Client: The target is a bacterial gamma-glutamylcyclotransferase AIG2-like domain-containing protein, with this sequence: MLYFAYGSNMDWEQMRQRCPSAKFVSIAKLKDYRFAIARTSHSRGCGSAGVLPQAGANVWGIVYEIDAKDFGPLDAAEDFVPGRGKNSYTRRECTVYADGDEGKTFLVSLYFPEVEENPPLPNAEYKRLIVGGARHWRLPQGYVVELERMKVAKDGKGRIRR

The starting nanobody is: QVQLVESGGGLVQVGGSLRLSCVVSGSISSLRNVGWYRQAPGKRREMVADINFDGTIDYAGSVKGRFTISRDNAKKTSYLQMNNVKPEDTGVYYCRLLHRGDYWGQGTQVTVSS

Co-folded model of the target and the binder:
Amino acid sequence: MLYFAYGSNMDWEQMRQRCPSAKFVSIAKLKDYRFAIARTSHSRGCGSAGVLPQAGANVWGIVYEIDAKDFGPLDAAEDFVPGRGKNSYTRRECTVYADGDEGKTFLVSLYFPEVEENPPLPNAEYKRLIVGGARHWRLPQGYVVELERMKVAKDGKGRIRR
Amino acid sequence: QVQLVESGGGLVQVGGSLRLSCVVSGSISSLRNVGWYRQAPGKRREMVADINFDGTIDYAGSVKGRFTISRDNAKKTSYLQMNNVKPEDTGVYYCRLLHRGDYWGQGTQVTVSS
Repeated sequence: MLYFAYGSNMDWEQMRQRCPSAKFVSIAKLKDYRFAIARTSHSRGCGSAGVLPQAGANVWGIVYEIDAKDFGPLDAAEDFVPGRGKNSYTRRECTVYADGDEGKTFLVSLYFPEVEENPPLPNAEYKRLIVGGARHWRLPQGYVVELERMKVAKDGKGRIRR
Repeated sequence: QVQLVESGGGLVQVGGSLRLSCVVSGSISSLRNVGWYRQAPGKRREMVADINFDGTIDYAGSVKGRFTISRDNAKKTSYLQMNNVKPEDTGVYYCRLLHRGDYWGQGTQVTVSS
């Protein structure tokens, strides 16, 4: 089964721990969405990533192949329970484009946020997972630069990771 | 099954040149995203040079102007030309292919001596 990661699960160490069966398939582009910090993650104590509809924008991420049994742990990490009325993220299927080639598609599962109007900022540790994963898998340099501009919460002393 | 085999490593004097080769075998028909990484003893593996999926080339700052990455899709081979080598270039050099999978070679030792 194919899973599209655009947030902290781009970090290979985290992804292997959550989904031991995970295998890298491709980088890919999700068309007509933008990357944003979209909601609170109570487990992380900061804002967490989402994808929001926006014509003409793109989200880059990683397509992993994972065994069906590893979706349970992945759903739990995203605070998603099938059939439950209140979830932080909901798993749905979408089409993504391998290497951004619109002639080559994958049907993937990905997690959409329950969007908050004024989400808190992410912390430096969360940003490091996203930017580190994007660099590790060689996402387009222009996209990585945009991720590096992500503002993070100050720890009250100005010791924010840059 | 895809396999990557590096060759061309060895002993080279400071200021010398060396060319590394990485031959890709198996069901891959093109080298769309290829890279070279290196690891010195006690250090993390670092990117040296990369040809991205769109043909964009990236170099580590420490090797810009001295090293050149190239590929030959017909031969399924990636090259790293190392010129004006320095002691800091000593390490194990690995090739990487990111194309419908993440593939690494076993590595080839480069030792720079005075």

Consultant: Every structure and effect on binding here is a computational prediction, not a measurement.

Client: Numbering sequentially along each chain, the first candidate puts N52D and R100Y into the binder. What happens?

Consultant: Predicted affinity is about level, so the starting design remains the baseline. Y100 keeps the backbone hydrogen bond to target V25, and trades arginine's links to target S26 and D99 for packing against F106. Binder residue 52 only grazes the target either way.

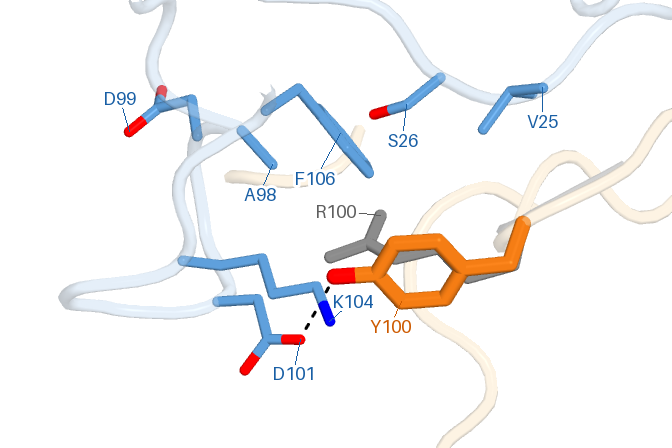
R100Y near target V25, D99, K104 and F106, with the old side chain gray, the new one orange and target residues blue. Each close-up shows one of several predicted models, with close polar atoms joined by dashes; only those that persist from model to model count as bonds in the text.

Client: What about D58T with R96H?

Consultant: Predicted affinity falls sharply, and no reliable binding mode emerges. In the baseline, D58 forms a salt bridge with target R138, and R96 hydrogen-bonds to the backbone of target H136. Losing either could be responsible.

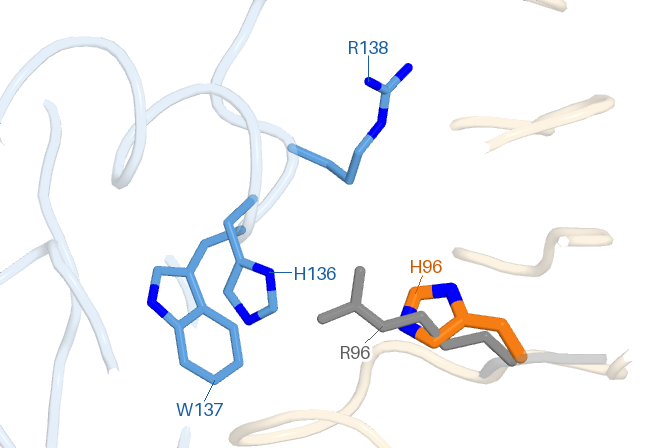
R96H overlaid on the baseline pose, beside target H136, W137 and R138.

Client: And L98F alone?

Consultant: The predicted effect is strongly negative. This CDR3 leucine nestles against target F24, W137 and R138. With phenylalanine the binder cannot be placed confidently, which suggests the ring is too bulky or the wrong shape.

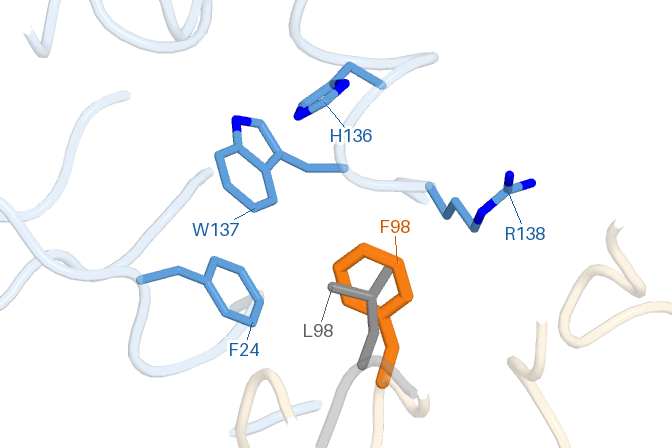
L98F among target F24, W137 and R138.

Client: How does R100Y fare by itself?

Consultant: The modelled interface improves, and this becomes the baseline. Arginine pairs with target D99 but also sits near the positive K104. Tyrosine removes that likely repulsion and rests against target V25 and F106. Binder N52 also gains a hydrogen bond to the backbone of target R138, though binder D50 loses its packing there. By comparison, N52D appears to cancel the benefit in the first candidate.

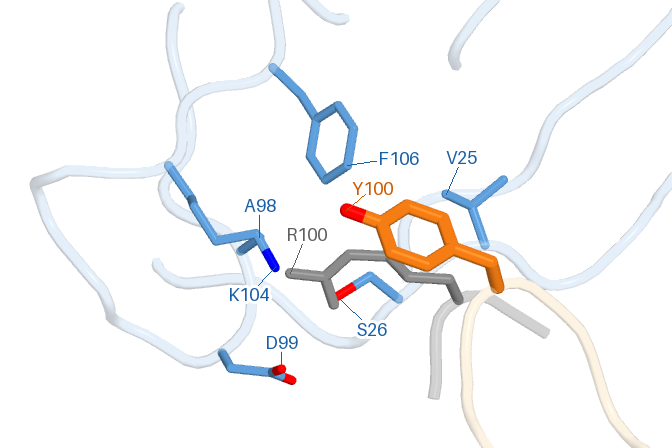
R100Y beside target V25, D99, K104 and F106.

Client: What do R32G and R96F do together?

Consultant: This candidate is expected to be a much weaker binder, with no dependable pose. It removes the side chains that form a salt bridge with target D99 and a hydrogen bond to target H136, and their separate costs are unknown.

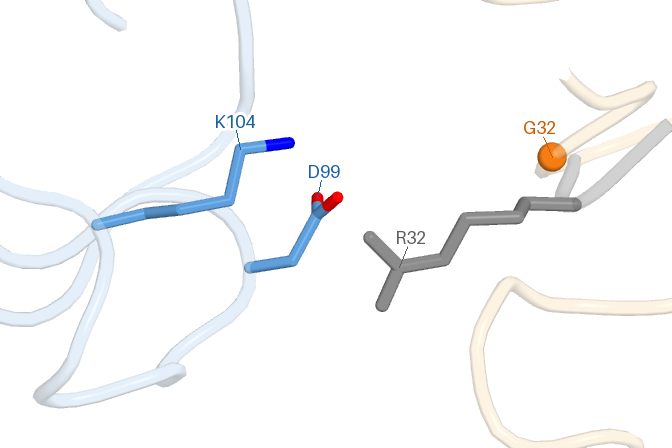
R32G overlaid on the baseline pose, near target D99 and K104.

Client: How about Y100N?

Consultant: Predicted affinity falls. Asparagine merely brushes target V25 and K104, giving up both the backbone bond to V25 and the packing on F106. A small polar side chain seems unable to hold this part of CDR3 in place.

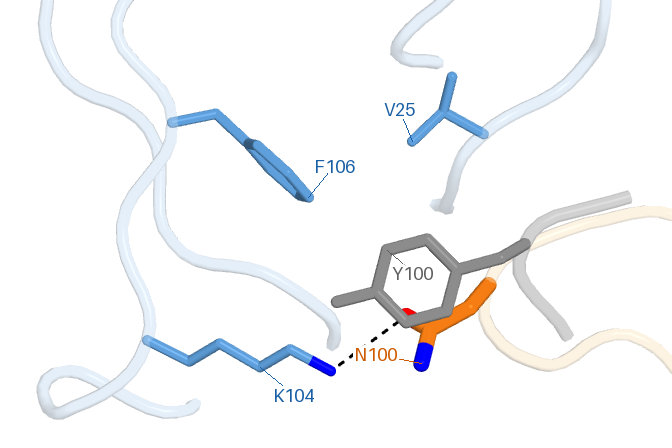
Y100N near target V25, K104 and F106.

Client: What comes of R32K with D102E?

Consultant: Predicted affinity rises, and both substitutions join the baseline. D102 touches target W137, whereas the longer glutamate also reaches F24 in this model. In CDR1, K32 loses arginine's salt bridge to target D99 here and stays near target K104. The extra reach may help, but neither substitution can be credited alone.

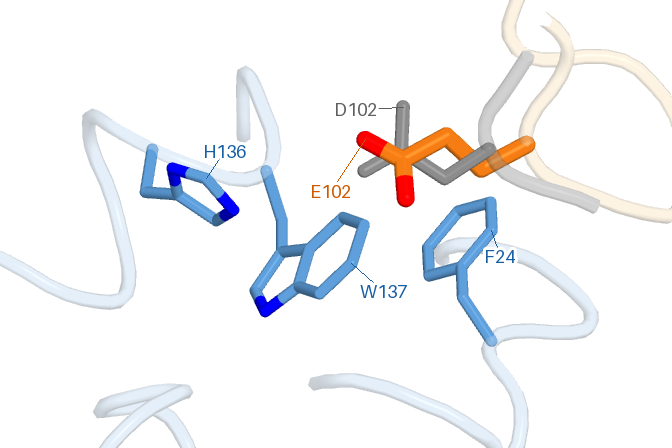
D102E beside target F24, H136 and W137.

Client: And G101Y with E102K?

Consultant: The modelled interface deteriorates severely, leaving the binder's position uncertain. G101 lies backbone to backbone with target V25, where a tyrosine may not fit. E102K also reverses a charge beside target F24 and W137, so either could be at fault.

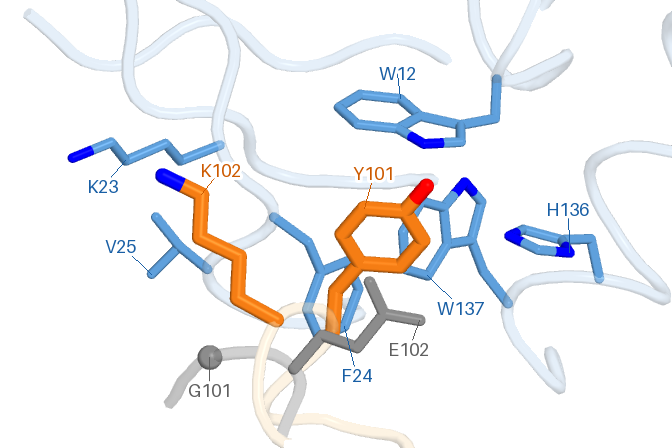
G101Y and E102K overlaid on the baseline pose, near target F24, V25 and W137.

Client: What does I57T do?

Consultant: The predicted effect is positive, so T57 is carried forward. This CDR2 isoleucine has no steady target contact, and threonine only skims target Q141. The contacts do not explain the gain.

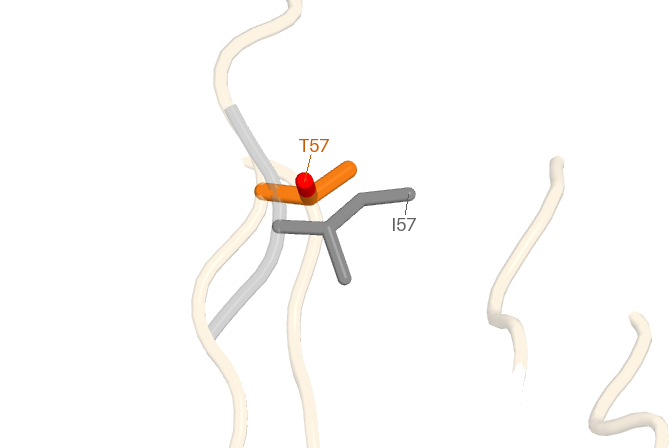
I57T, with no target residue close enough to be drawn.

Client: What about F53L, in the same loop?

Consultant: It is expected to be a weaker binder. F53 lies against target I27, W60, D99 and P140, while leucine retains only D99. Binder N52 also loses its bond to target R138. The broad ring probably covers this largely hydrophobic patch as leucine cannot.

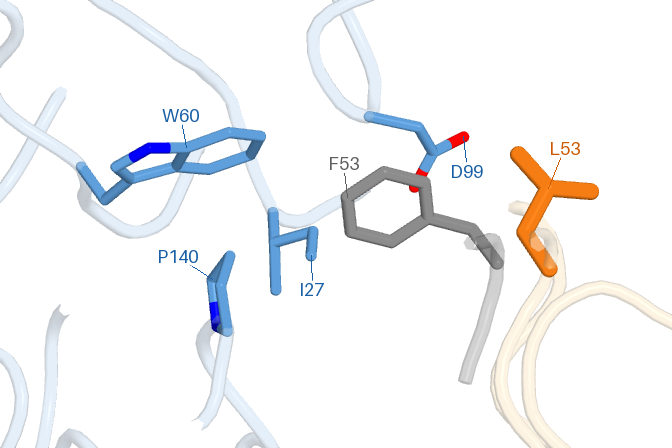
F53L among target I27, W60, D99 and P140.

Client: How does E102Y turn out?

Consultant: Predicted affinity drops steeply. In the current baseline, E102 leans on target W137. Tyrosine yields no trustworthy pose, so an aromatic neighbor does not guarantee that a ring is welcome. Added bulk or the lost negative charge may be the cause.

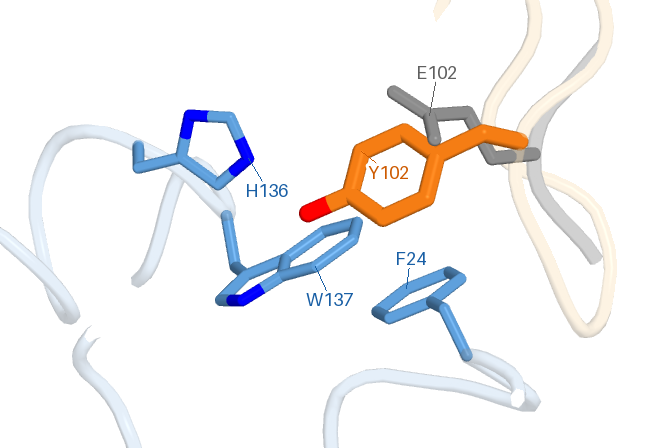
E102Y overlaid on the baseline pose, beside target F24, H136 and W137.

Client: And Y100F?

Consultant: The predicted effect is neutral, and the baseline keeps tyrosine. Both residues make the backbone bond to target V25 and pack against target K104 and F106. That suggests the ring does the work and the hydroxyl adds little.

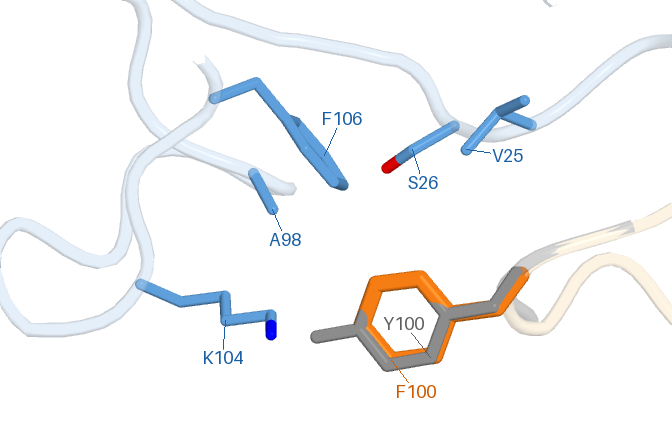
Y100F near target V25, K104 and F106.

Client: What if Y100F is combined with L98F?

Consultant: The modelled interface deteriorates badly, with no convincing placement. L98F is very damaging alone and Y100F is neutral, so the likely cause is disruption of leucine's fit against target F24, W137 and R138.

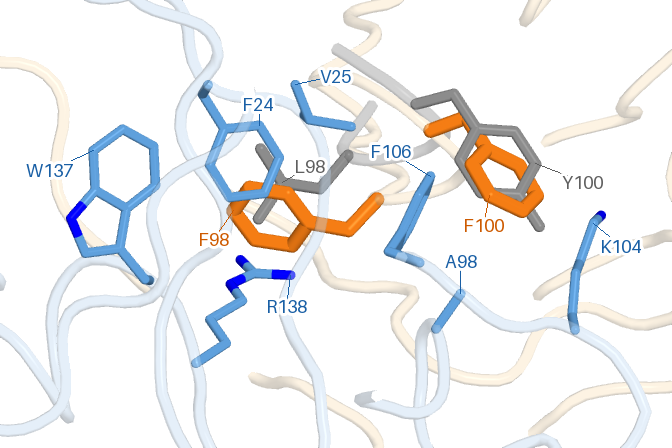
Y100F and L98F near target F24, V25, F106 and W137.

Client: What is the result for D50Y with D58V?

Consultant: Predicted affinity falls a long way, and the pose becomes unreliable. Both CDR2 aspartates form salt bridges with target R138. The uncharged replacements cannot, which plausibly explains the loss, although tyrosine's bulk could contribute.

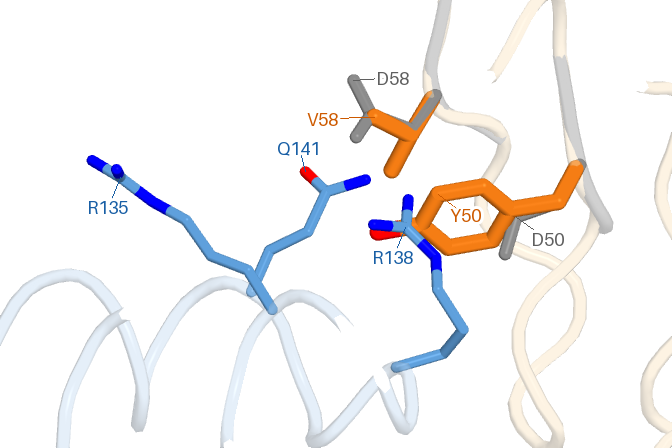
D50Y and D58V overlaid on the baseline pose, near target R135, R138 and Q141.

Client: How does F53H compare with the baseline?

Consultant: The predicted effect is negative. Histidine hydrogen-bonds to target D99 but gives up the packing on I27, W60 and P140. Binder K32 loses the salt bridge to target D99 that it makes in the current baseline, and binder N52 loses its bond to target R138. The new polar contact seems a poor exchange for hydrophobic coverage.

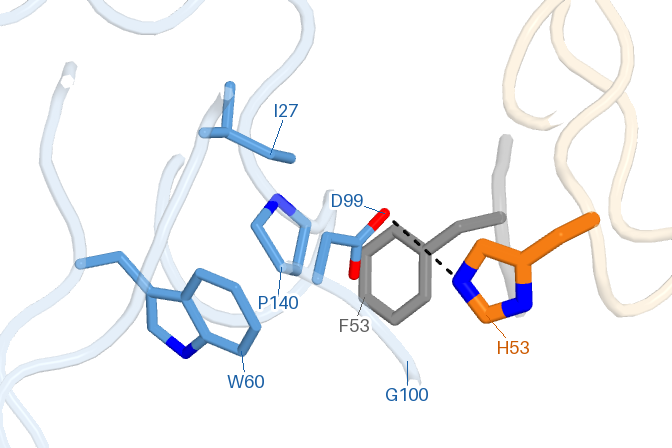
F53H among target I27, W60, D99 and P140.

Client: What about F53Y with L98W?

Consultant: That candidate is expected to be a far weaker binder, and it finds no settled pose. Both substitutions enlarge side chains already packed against the target, F53 by W60 and L98 by W137. Given the L98F result, tryptophan is the natural suspect, but the effect of F53Y alone is unknown.

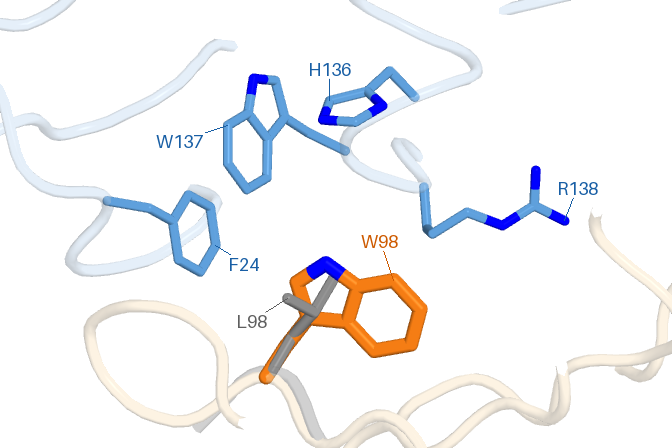
L98W overlaid on the baseline pose, beside target F24, W137 and R138.

Client: And G101S?

Consultant: Predicted affinity falls sharply. Serine makes only glancing contact with target F24 and V25, and glycine's backbone bond to V25 disappears. Binder L98 also loses contact with target R138, and a new hydrogen bond from binder Y100 to target K104 does not compensate. This position probably needs glycine's small size or backbone freedom.

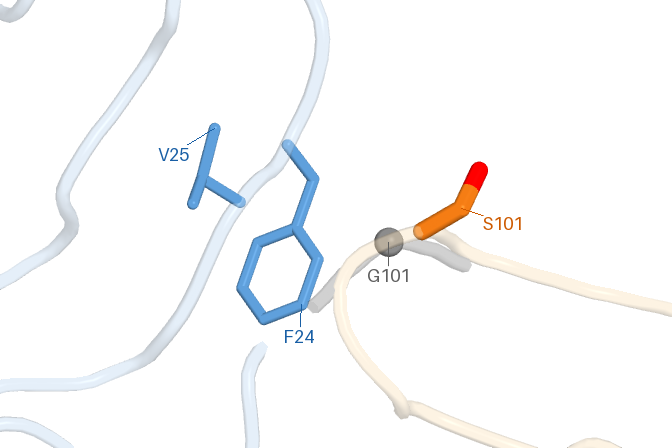
G101S beside target F24 and V25.

Client: Which design comes out best overall?

Consultant: The one carrying R32K, I57T, R100Y and D102E. Its interface is confidently modelled, and it is expected to be a much stronger binder than the starting nanobody. Its sequence is: QVQLVESGGGLVQVGGSLRLSCVVSGSISSLKNVGWYRQAPGKRREMVADINFDGTTDYAGSVKGRFTISRDNAKKTSYLQMNNVKPEDTGVYYCRLLHYGEYWGQGTQVTVSS

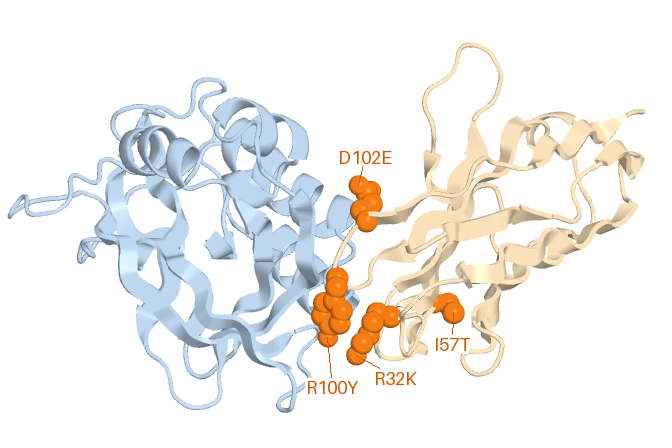
The whole final complex, with the target pale blue, the binder pale orange and side chains that differ from the start as orange spheres.

Client: So what does this target want from a binder?

Consultant: The predictions favor a CDR3 whose backbone pairs with target V25, using glycine at 101 and an aromatic ring at 100, tyrosine or phenylalanine, against target K104 and F106. They favor leucine at 98 against target F24, W137 and R138. The best design also has an acidic residue at 102 beside target W137, and arginine at 96 reaching the backbone of target H136.

In CDR2, they favor phenylalanine at 53 over target I27, W60 and P140, with aspartates at 50 and 58 and asparagine at 52 engaging target R138. Threonine at 57 helps for reasons the contacts leave open, and a positive side chain at 32 in CDR1 can pair with target D99.

They argue against aromatic rings at binder positions 98 and 102, even a small side chain at 101, asparagine at 100, leucine or histidine at 53, and stripping away the acidic partners of target R138.